A methionine in a helix of the target, the Mor transcription activator domain-containing protein, sits in the middle of this site, surrounded by leucines and a proline, with charged residues around the rim. The binder is an 84-residue minibinder that lays three helices and their loops across this patch. Every structure and binding change described here comes from computer prediction, with nothing measured at the bench.

Target sequence: MTIYELLKLMGEPLERLTNAGMKAGDYKYIALYEDFRKARKTGEKVGYIVAVLADRYKVSERTVYDVVKRFGQNCKPFSV

Starting binder: NKKKELEKKIKKEDEYYNMKSEFSDEKKERYKKAAEMILESGLISDDLKKALKFFIKLVSMSPEEMKIFKIEINKAKEELKALQ

Here is the predicted structure of the unmutated complex.
């Protein structure tokens, strides 16, 4: 499972923690990553998608590239 | 200020207590495993690491630790009452 998939699985506890006042860090980028996945499925080029999402979410393009790279990484289960 | 800070503390601690108490054992184990896998990756922001570590600690509390946690919340509520 990817970091994205695991963060989605934990949505309920992470939402409750943030509503109680805890900073959630990268969790705020879930919507950005979902938009990236959708745009890639339509065949849009990565550079264009990154520019659009950087503007939409008010972050640098470097931040978008970094989030996309990290959220797509598989978390390694030991035996499976 | 003191009153307002205490009110914020109580609200936060009540939510943490309720979340742990409301989750089934199956949910707690599933969420704990997911949090551990994300943490092992090392590929997340520091604030998210702190949140996930806190969550693991919270759902891992023993019944005795939960009892103490509730007592401390109730003490804070009595302190707030005295400020009013």

That methionine is the target's M10, covered at the start by the binder's Y31, A34, A35, L52 and F55. Binder helix 1 runs past the target's R16 and A20, helix 2 lies along its L6 and L9, and helix 3 meets its L17 and M22. The loop between helices 2 and 3 hydrogen-bonds to the target's D26 and R70. All edits are to the binder, and each design is compared with the parent sequence, meaning the best one so far.

The first design combines K12R and F54Y, and predicted affinity is lower. In helix 1, the arginine rests against the target's A20, which the lysine only grazed. In helix 3, F54 touched the target's L17 and M22, but the tyrosine keeps only M22. Losing that leucine contact may outweigh what the arginine adds.

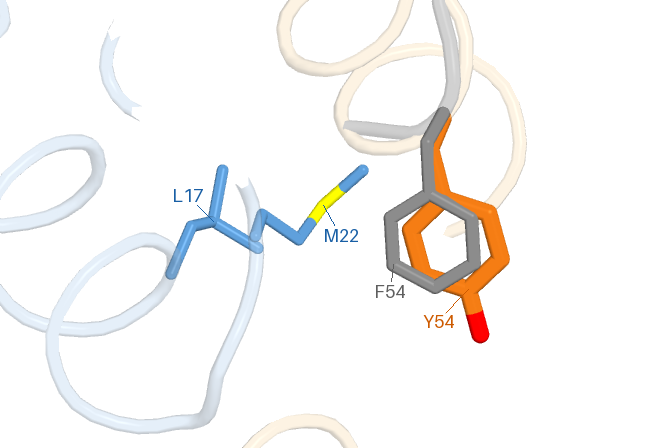
F54Y beside the target's L17 and M22, with the old side chain in gray, the new one in orange and target residues in blue. The close-ups each come from a single predicted structure, whose polar contacts are dashed; the text follows the consensus of the predictions, so the two can differ.

Pairing E36Q with F54Y gives a predicted loss. Position 36, in helix 2, makes no lasting contact as either residue. Y54 again lets go of the target's L17, although the binder's M37 picks up the target's F78. The tyrosine is the common suspect, but it has not been tried alone.

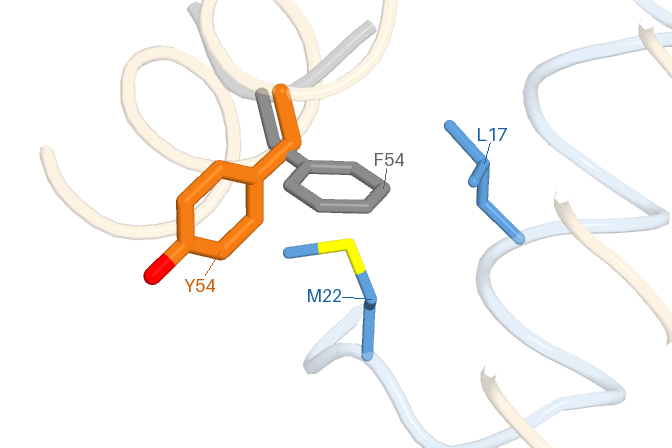
F54Y with the target's L17 and M22.

With E15Q and A35G, predicted affinity drops sharply. Glutamine in helix 1 still touches the target's A20, but without a charge it loses the salt bridge to the target's R16. Glycine in helix 2 removes the methyl group that sat on the target's M10, and it tends to destabilize helices too. Either edit could be responsible.

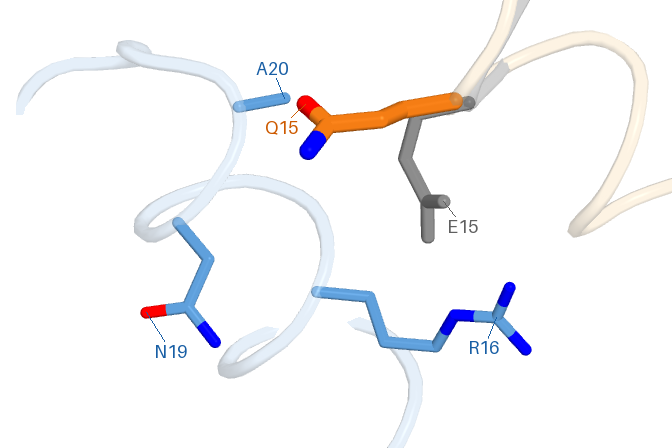
E15Q near the target's R16, N19 and A20.

Next come Y31S and I44M, for a large predicted loss. From helix 2, the Y31 ring covered the target's L9, M10 and P13 while its hydroxyl bonded to the target's E12. Serine hardly reaches that surface. The loop methionine settles on the target's I3, which isoleucine only brushed, but contacts elsewhere with the target's A20, R70 and C75 slip. The missing ring seems the likelier cause.

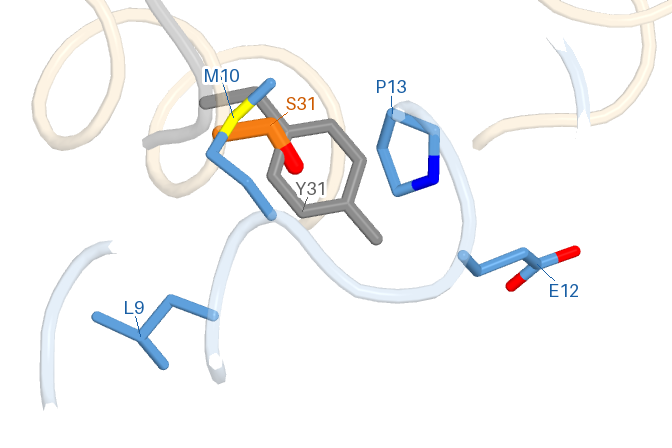
Y31S against the target's L9, M10, E12 and P13.

E15M with F55E makes predicted affinity much lower. No reliable complex emerges, so only the old contacts can guide us. E15 paired with the target's R16, and F55, in helix 3, lay across the target's M10, P13 and L17. Putting a carboxylate into that oily spot would be costly, on top of giving up the salt bridge.

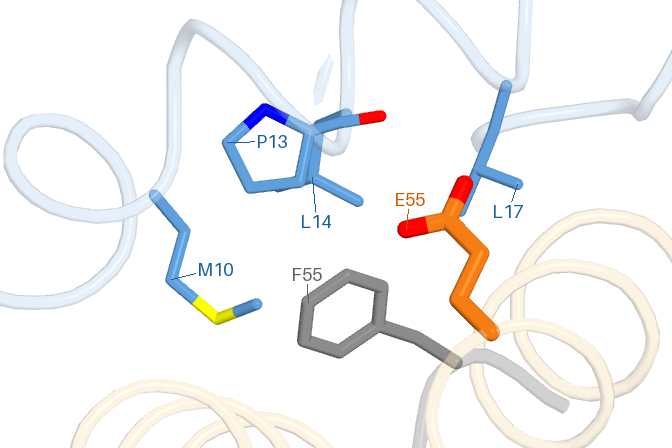
F55E laid onto the parent's pose, near the target's M10, P13, L14 and L17.

The design carrying K12R, F54Y and F55V shows a large predicted loss. R12 only skims the target's A20, as lysine did, and here Y54 keeps both L17 and M22 of the target. V55 holds the target's M10 and P13 but falls short of L17, while the binder's Y16 and Y31 lose some packing. Being hydrophobic may not be enough at 55 without the reach of a ring.

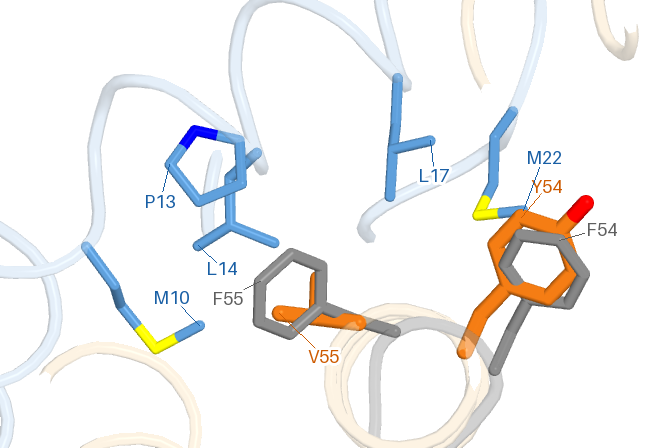
F55V and F54Y with the target's M10, P13, L14, L17 and M22.

For I38T plus D47S, predicted affinity is far lower. I38, in helix 2, sat on the target's L6 and L7, which the smaller, more polar threonine scarcely meets. The neighboring A35 also loses the target's M10. In helix 3, S47 stays on the target's K23 and adds a hydrogen bond to the backbone of its G25, apparently too little to make up for looser packing.

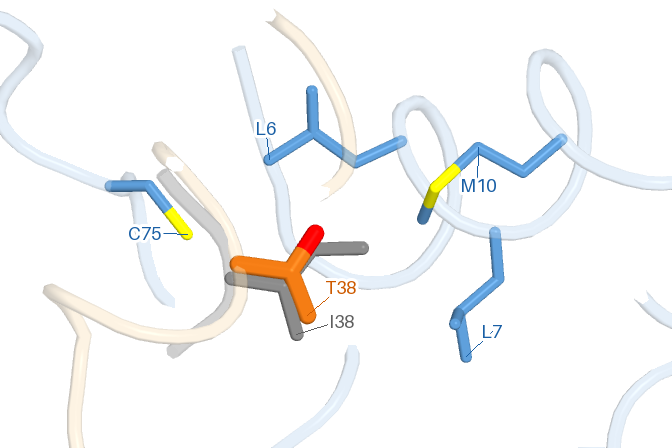
I38T among the target's L6, L7, M10 and C75.

K27H and S45Y together bring a steep predicted loss. The binder cannot be placed with confidence. In the parent sequence, K27 of helix 2 forms a salt bridge with the target's E12, which a mostly neutral histidine would struggle to replace. S45 tucks against the target's D26, hydrogen-bonding through both backbone and side chain, and tyrosine may be too bulky for that fit.

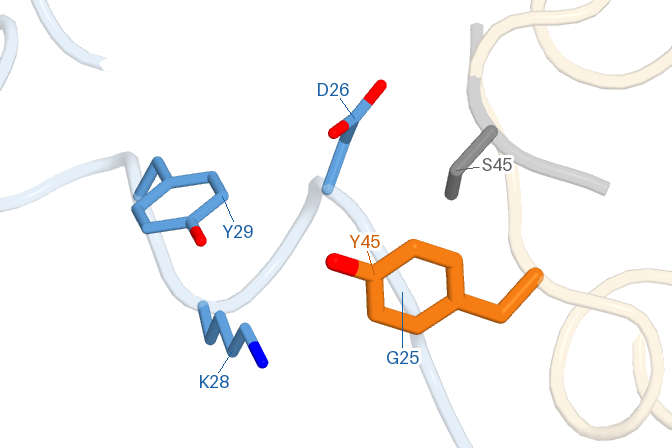
S45Y laid onto the parent's pose, beside the target's G25, D26, K28 and Y29.

Predicted affinity is lower with E40A and A51I. Alanine in helix 2 gives up a faint touch on the target's F78. In helix 3, isoleucine extends from the target's M22 to its L17 and A24, yet the binder's A34 comes off the target's M10, and L43 stops packing against the target's R70. Perhaps the rigid, branched side chain nudges the binder out of place.

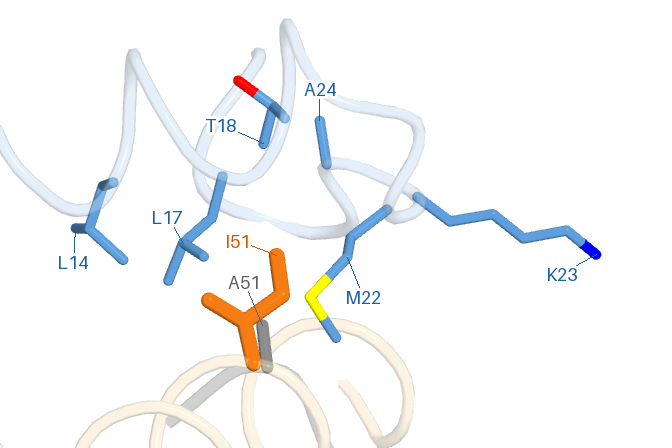
A51I facing the target's L14, L17, M22 and A24.

Combining K12I, A34F and L43Y produces a large predicted loss. I12 now reaches the target's A20, G21 and M22, F34 spreads from the target's M10 onto L6 and L9, and the loop's Y43 keeps the leucine's contacts with the target's I3, R70 and Q73. Meanwhile the binder's Y16, F23 and Y31 each shed some packing. Crowding is possible, but the contacts offer no clear explanation.

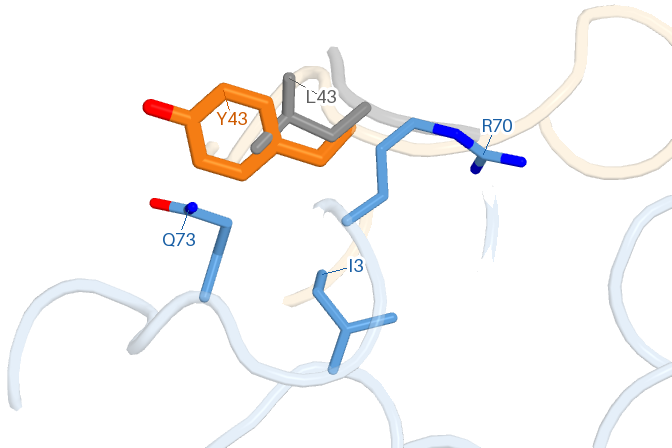
L43Y with the target's I3, R70 and Q73.

The edits M19H, R30K and Y31R leave predicted affinity much lower. The model finds no dependable binding arrangement. M19, in helix 1, had covered the target's P13, R16 and L17, while R30 leaned on the target's L9 beside Y31. Histidine at 19 and arginine at 31 bring polar groups to a largely nonpolar surface, which probably matters more than the mild change at 30.

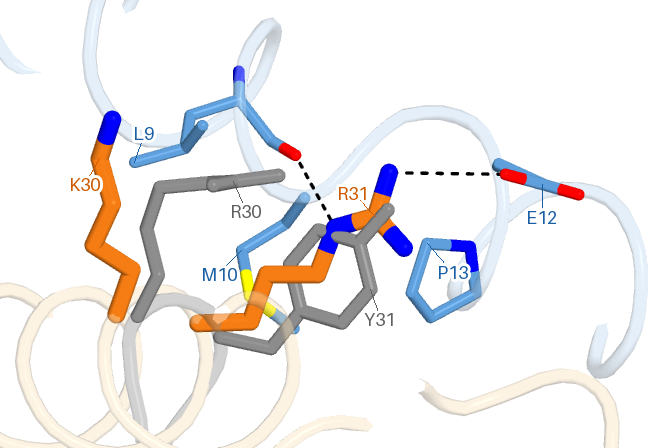
Y31R and R30K near the target's L9, M10, E12 and P13.

A large predicted loss follows E22A, S45N and L48K. The pose is again uncertain. Alanine cannot keep the salt bridge from helix 1 to the target's R16, asparagine alters the residue fitted against the target's D26, and lysine puts a charge where helix 3 met the target's L7. The blame cannot be divided among them.

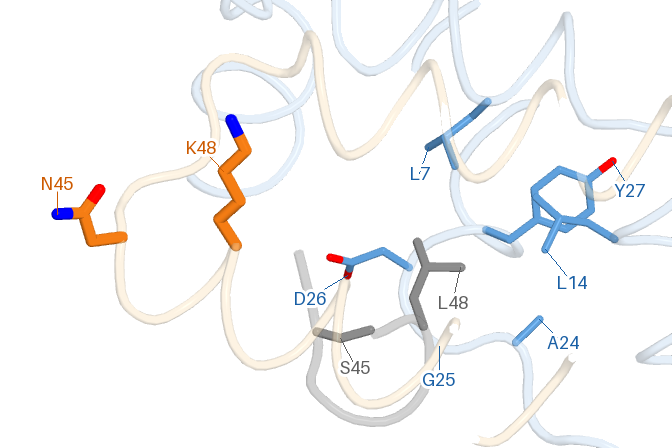
L48K and S45N laid onto the parent's pose, near the target's L7, L14, D26 and Y27.

When I38T is paired with I44V, predicted affinity falls a long way. V44 gains a firmer contact with the target's I3, but T38 again sits loosely over the target's L6 and L7. As before, the binder's A35 loses the target's M10 and M37 loses the target's C75. The same pattern with a different partner edit points toward the threonine.

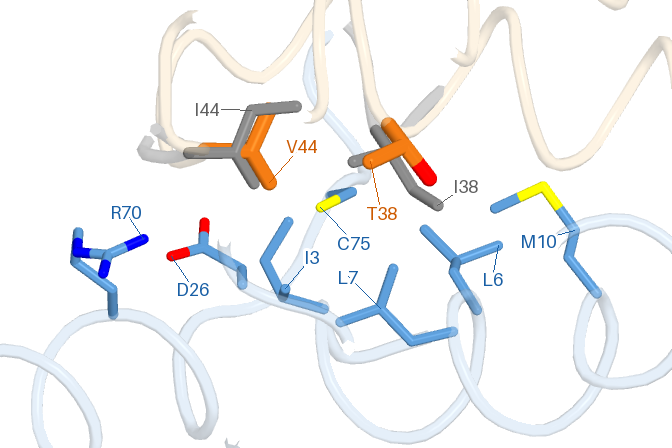
I38T and I44V with the target's I3, L6, L7, M10, D26, R70 and C75.

Y16G with I38L gives a predicted gain. Leucine keeps the target's L6 and L7 and also reaches its I3, which the binder's L43 releases. Glycine abandons the tyrosine's contacts with the target's L17 and A20, but nearby the binder's K11 now hydrogen-bonds to the backbone of the target's N19, and K12 meets the target's M22. Removing the ring may let helix 1 settle closer, though neither edit can be credited separately. Both pass into the new parent sequence.

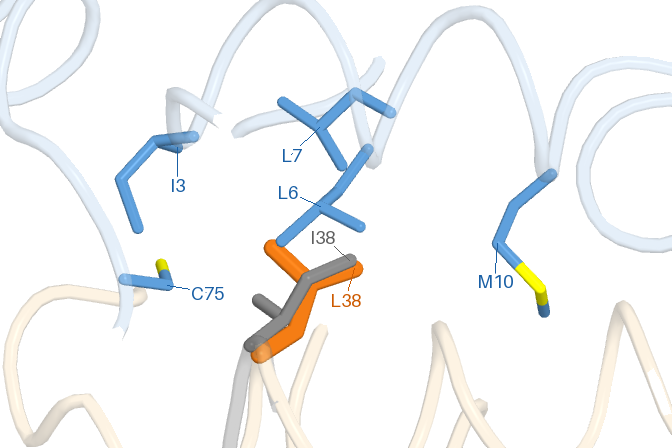
I38L among the target's I3, L6, L7, M10 and C75.

Adding N18D and S45Y to this parent causes a large predicted loss. No trustworthy pose is found. N18, in helix 1, had only glancing contact with the target's R16, whereas S45 was hydrogen-bonded to the target's D26. Both designs containing S45Y lose a defined pose, suggesting that the loop has little room for a ring.

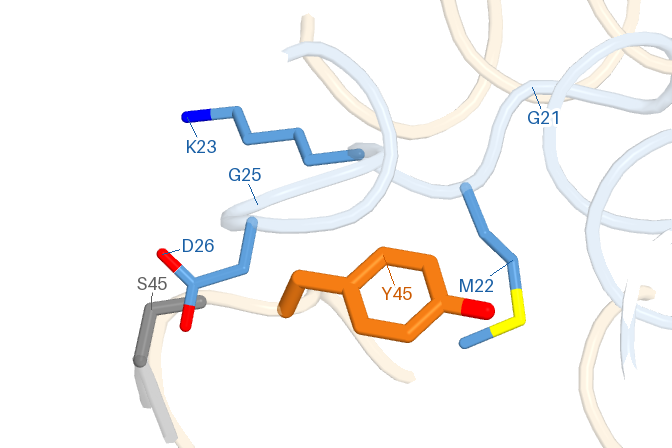
S45Y laid onto the parent's pose, near the target's K23, G25 and D26.

With K12R, A51M and F54Y, predicted affinity is higher. Where alanine touched only the target's M22, M51 reaches its L14, L17, M22 and A24. R12 keeps the lysine's contact with the target's M22, and Y54 retains both L17 and M22. A flexible methionine may fill this hollow more comfortably than isoleucine did. K12R and F54Y were unfavorable together earlier, which makes A51M the tempting explanation, but the parent has also changed since then. All three edits join the parent sequence.

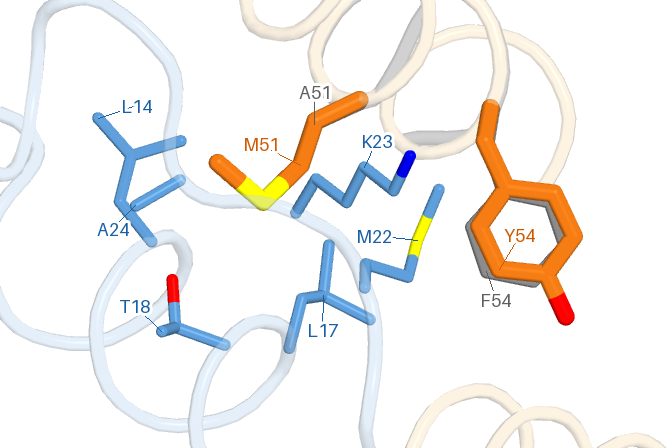
A51M and F54Y against the target's L14, L17, M22 and A24.

E22D plus F55E results in much lower predicted affinity. The complex cannot be modelled reliably. Aspartate keeps the charge that paired with the target's R16, though on a shorter arm. Glutamate at 55 again replaces the ring over the target's M10, P13 and L17 with a charge, and is probably the more damaging edit.

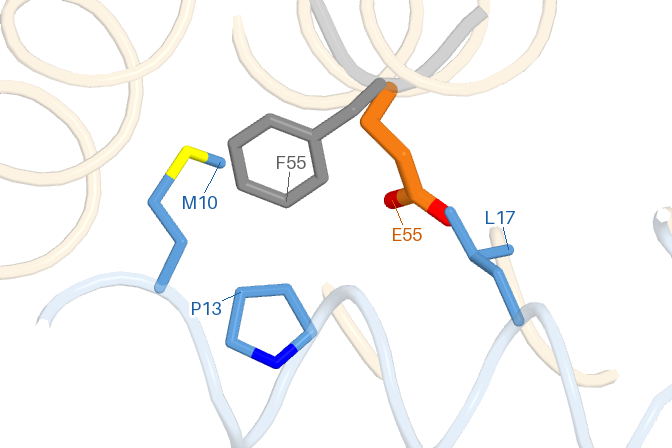
F55E laid onto the parent's pose, beside the target's M10, P13 and L17.

For E15I and L38N, the predicted loss is large. I15 still lies against the target's R16 and A20 but cannot form the salt bridge. N38 keeps the target's L6 and L7, while contact with its I3 passes back to the binder's L43. A polar amide is likely a poor partner for those leucines, even when it touches them.

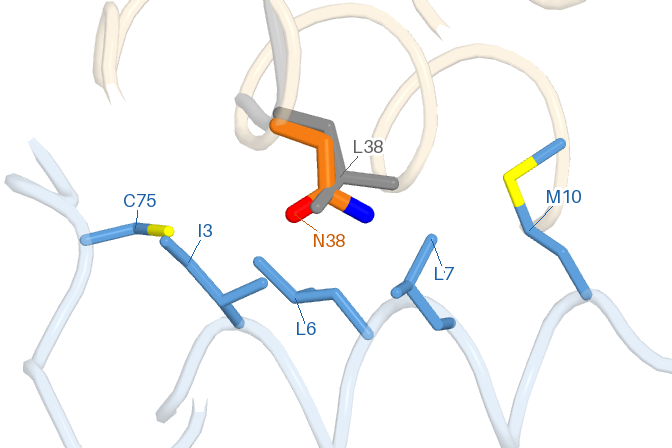
L38N near the target's I3, L6, L7, M10 and C75.

The best design overall is the one that adds K12R, A51M and F54Y to Y16G and I38L. Its predicted affinity is higher than that of the starting binder, and its interface is modelled with confidence.

Final binder: NKKKELEKKIKREDEGYNMKSEFSDEKKERYKKAAEMLLESGLISDDLKKMLKYFIKLVSMSPEEMKIFKIEINKAKEELKALQ

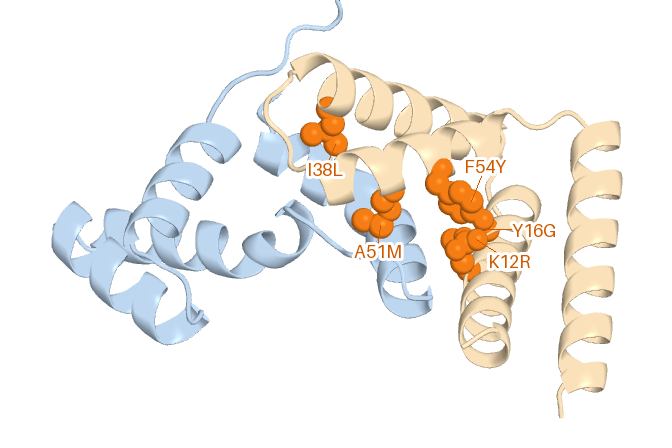
The whole final complex, with the target in pale blue, the binder in pale orange and side chains that differ from the start as orange spheres.

Bearing in mind that the edits always came in groups, the predictions favor close nonpolar packing across the target's M10, P13 and L17. On the binder, that means aromatic rings at 31 and 55, methionine at 19 and alanines at 34 and 35. They also favor leucine at 38, against the target's I3, L6 and L7, leucine at 48, and a long, flexible methionine at 51 reaching toward the target's L14 and A24. Position 54 accepts phenylalanine or, in the right setting, tyrosine, and 16 can do without its ring.

Around the rim, the predictions favor glutamates at binder positions 15 and 22 for the target's R16, lysine at 27 for the target's E12, and a small serine at 45 for the target's D26. They argue against removing those charges, shrinking the rings at 31 and 55, crowding 45, or putting polar or charged side chains at 38, 48 or 55.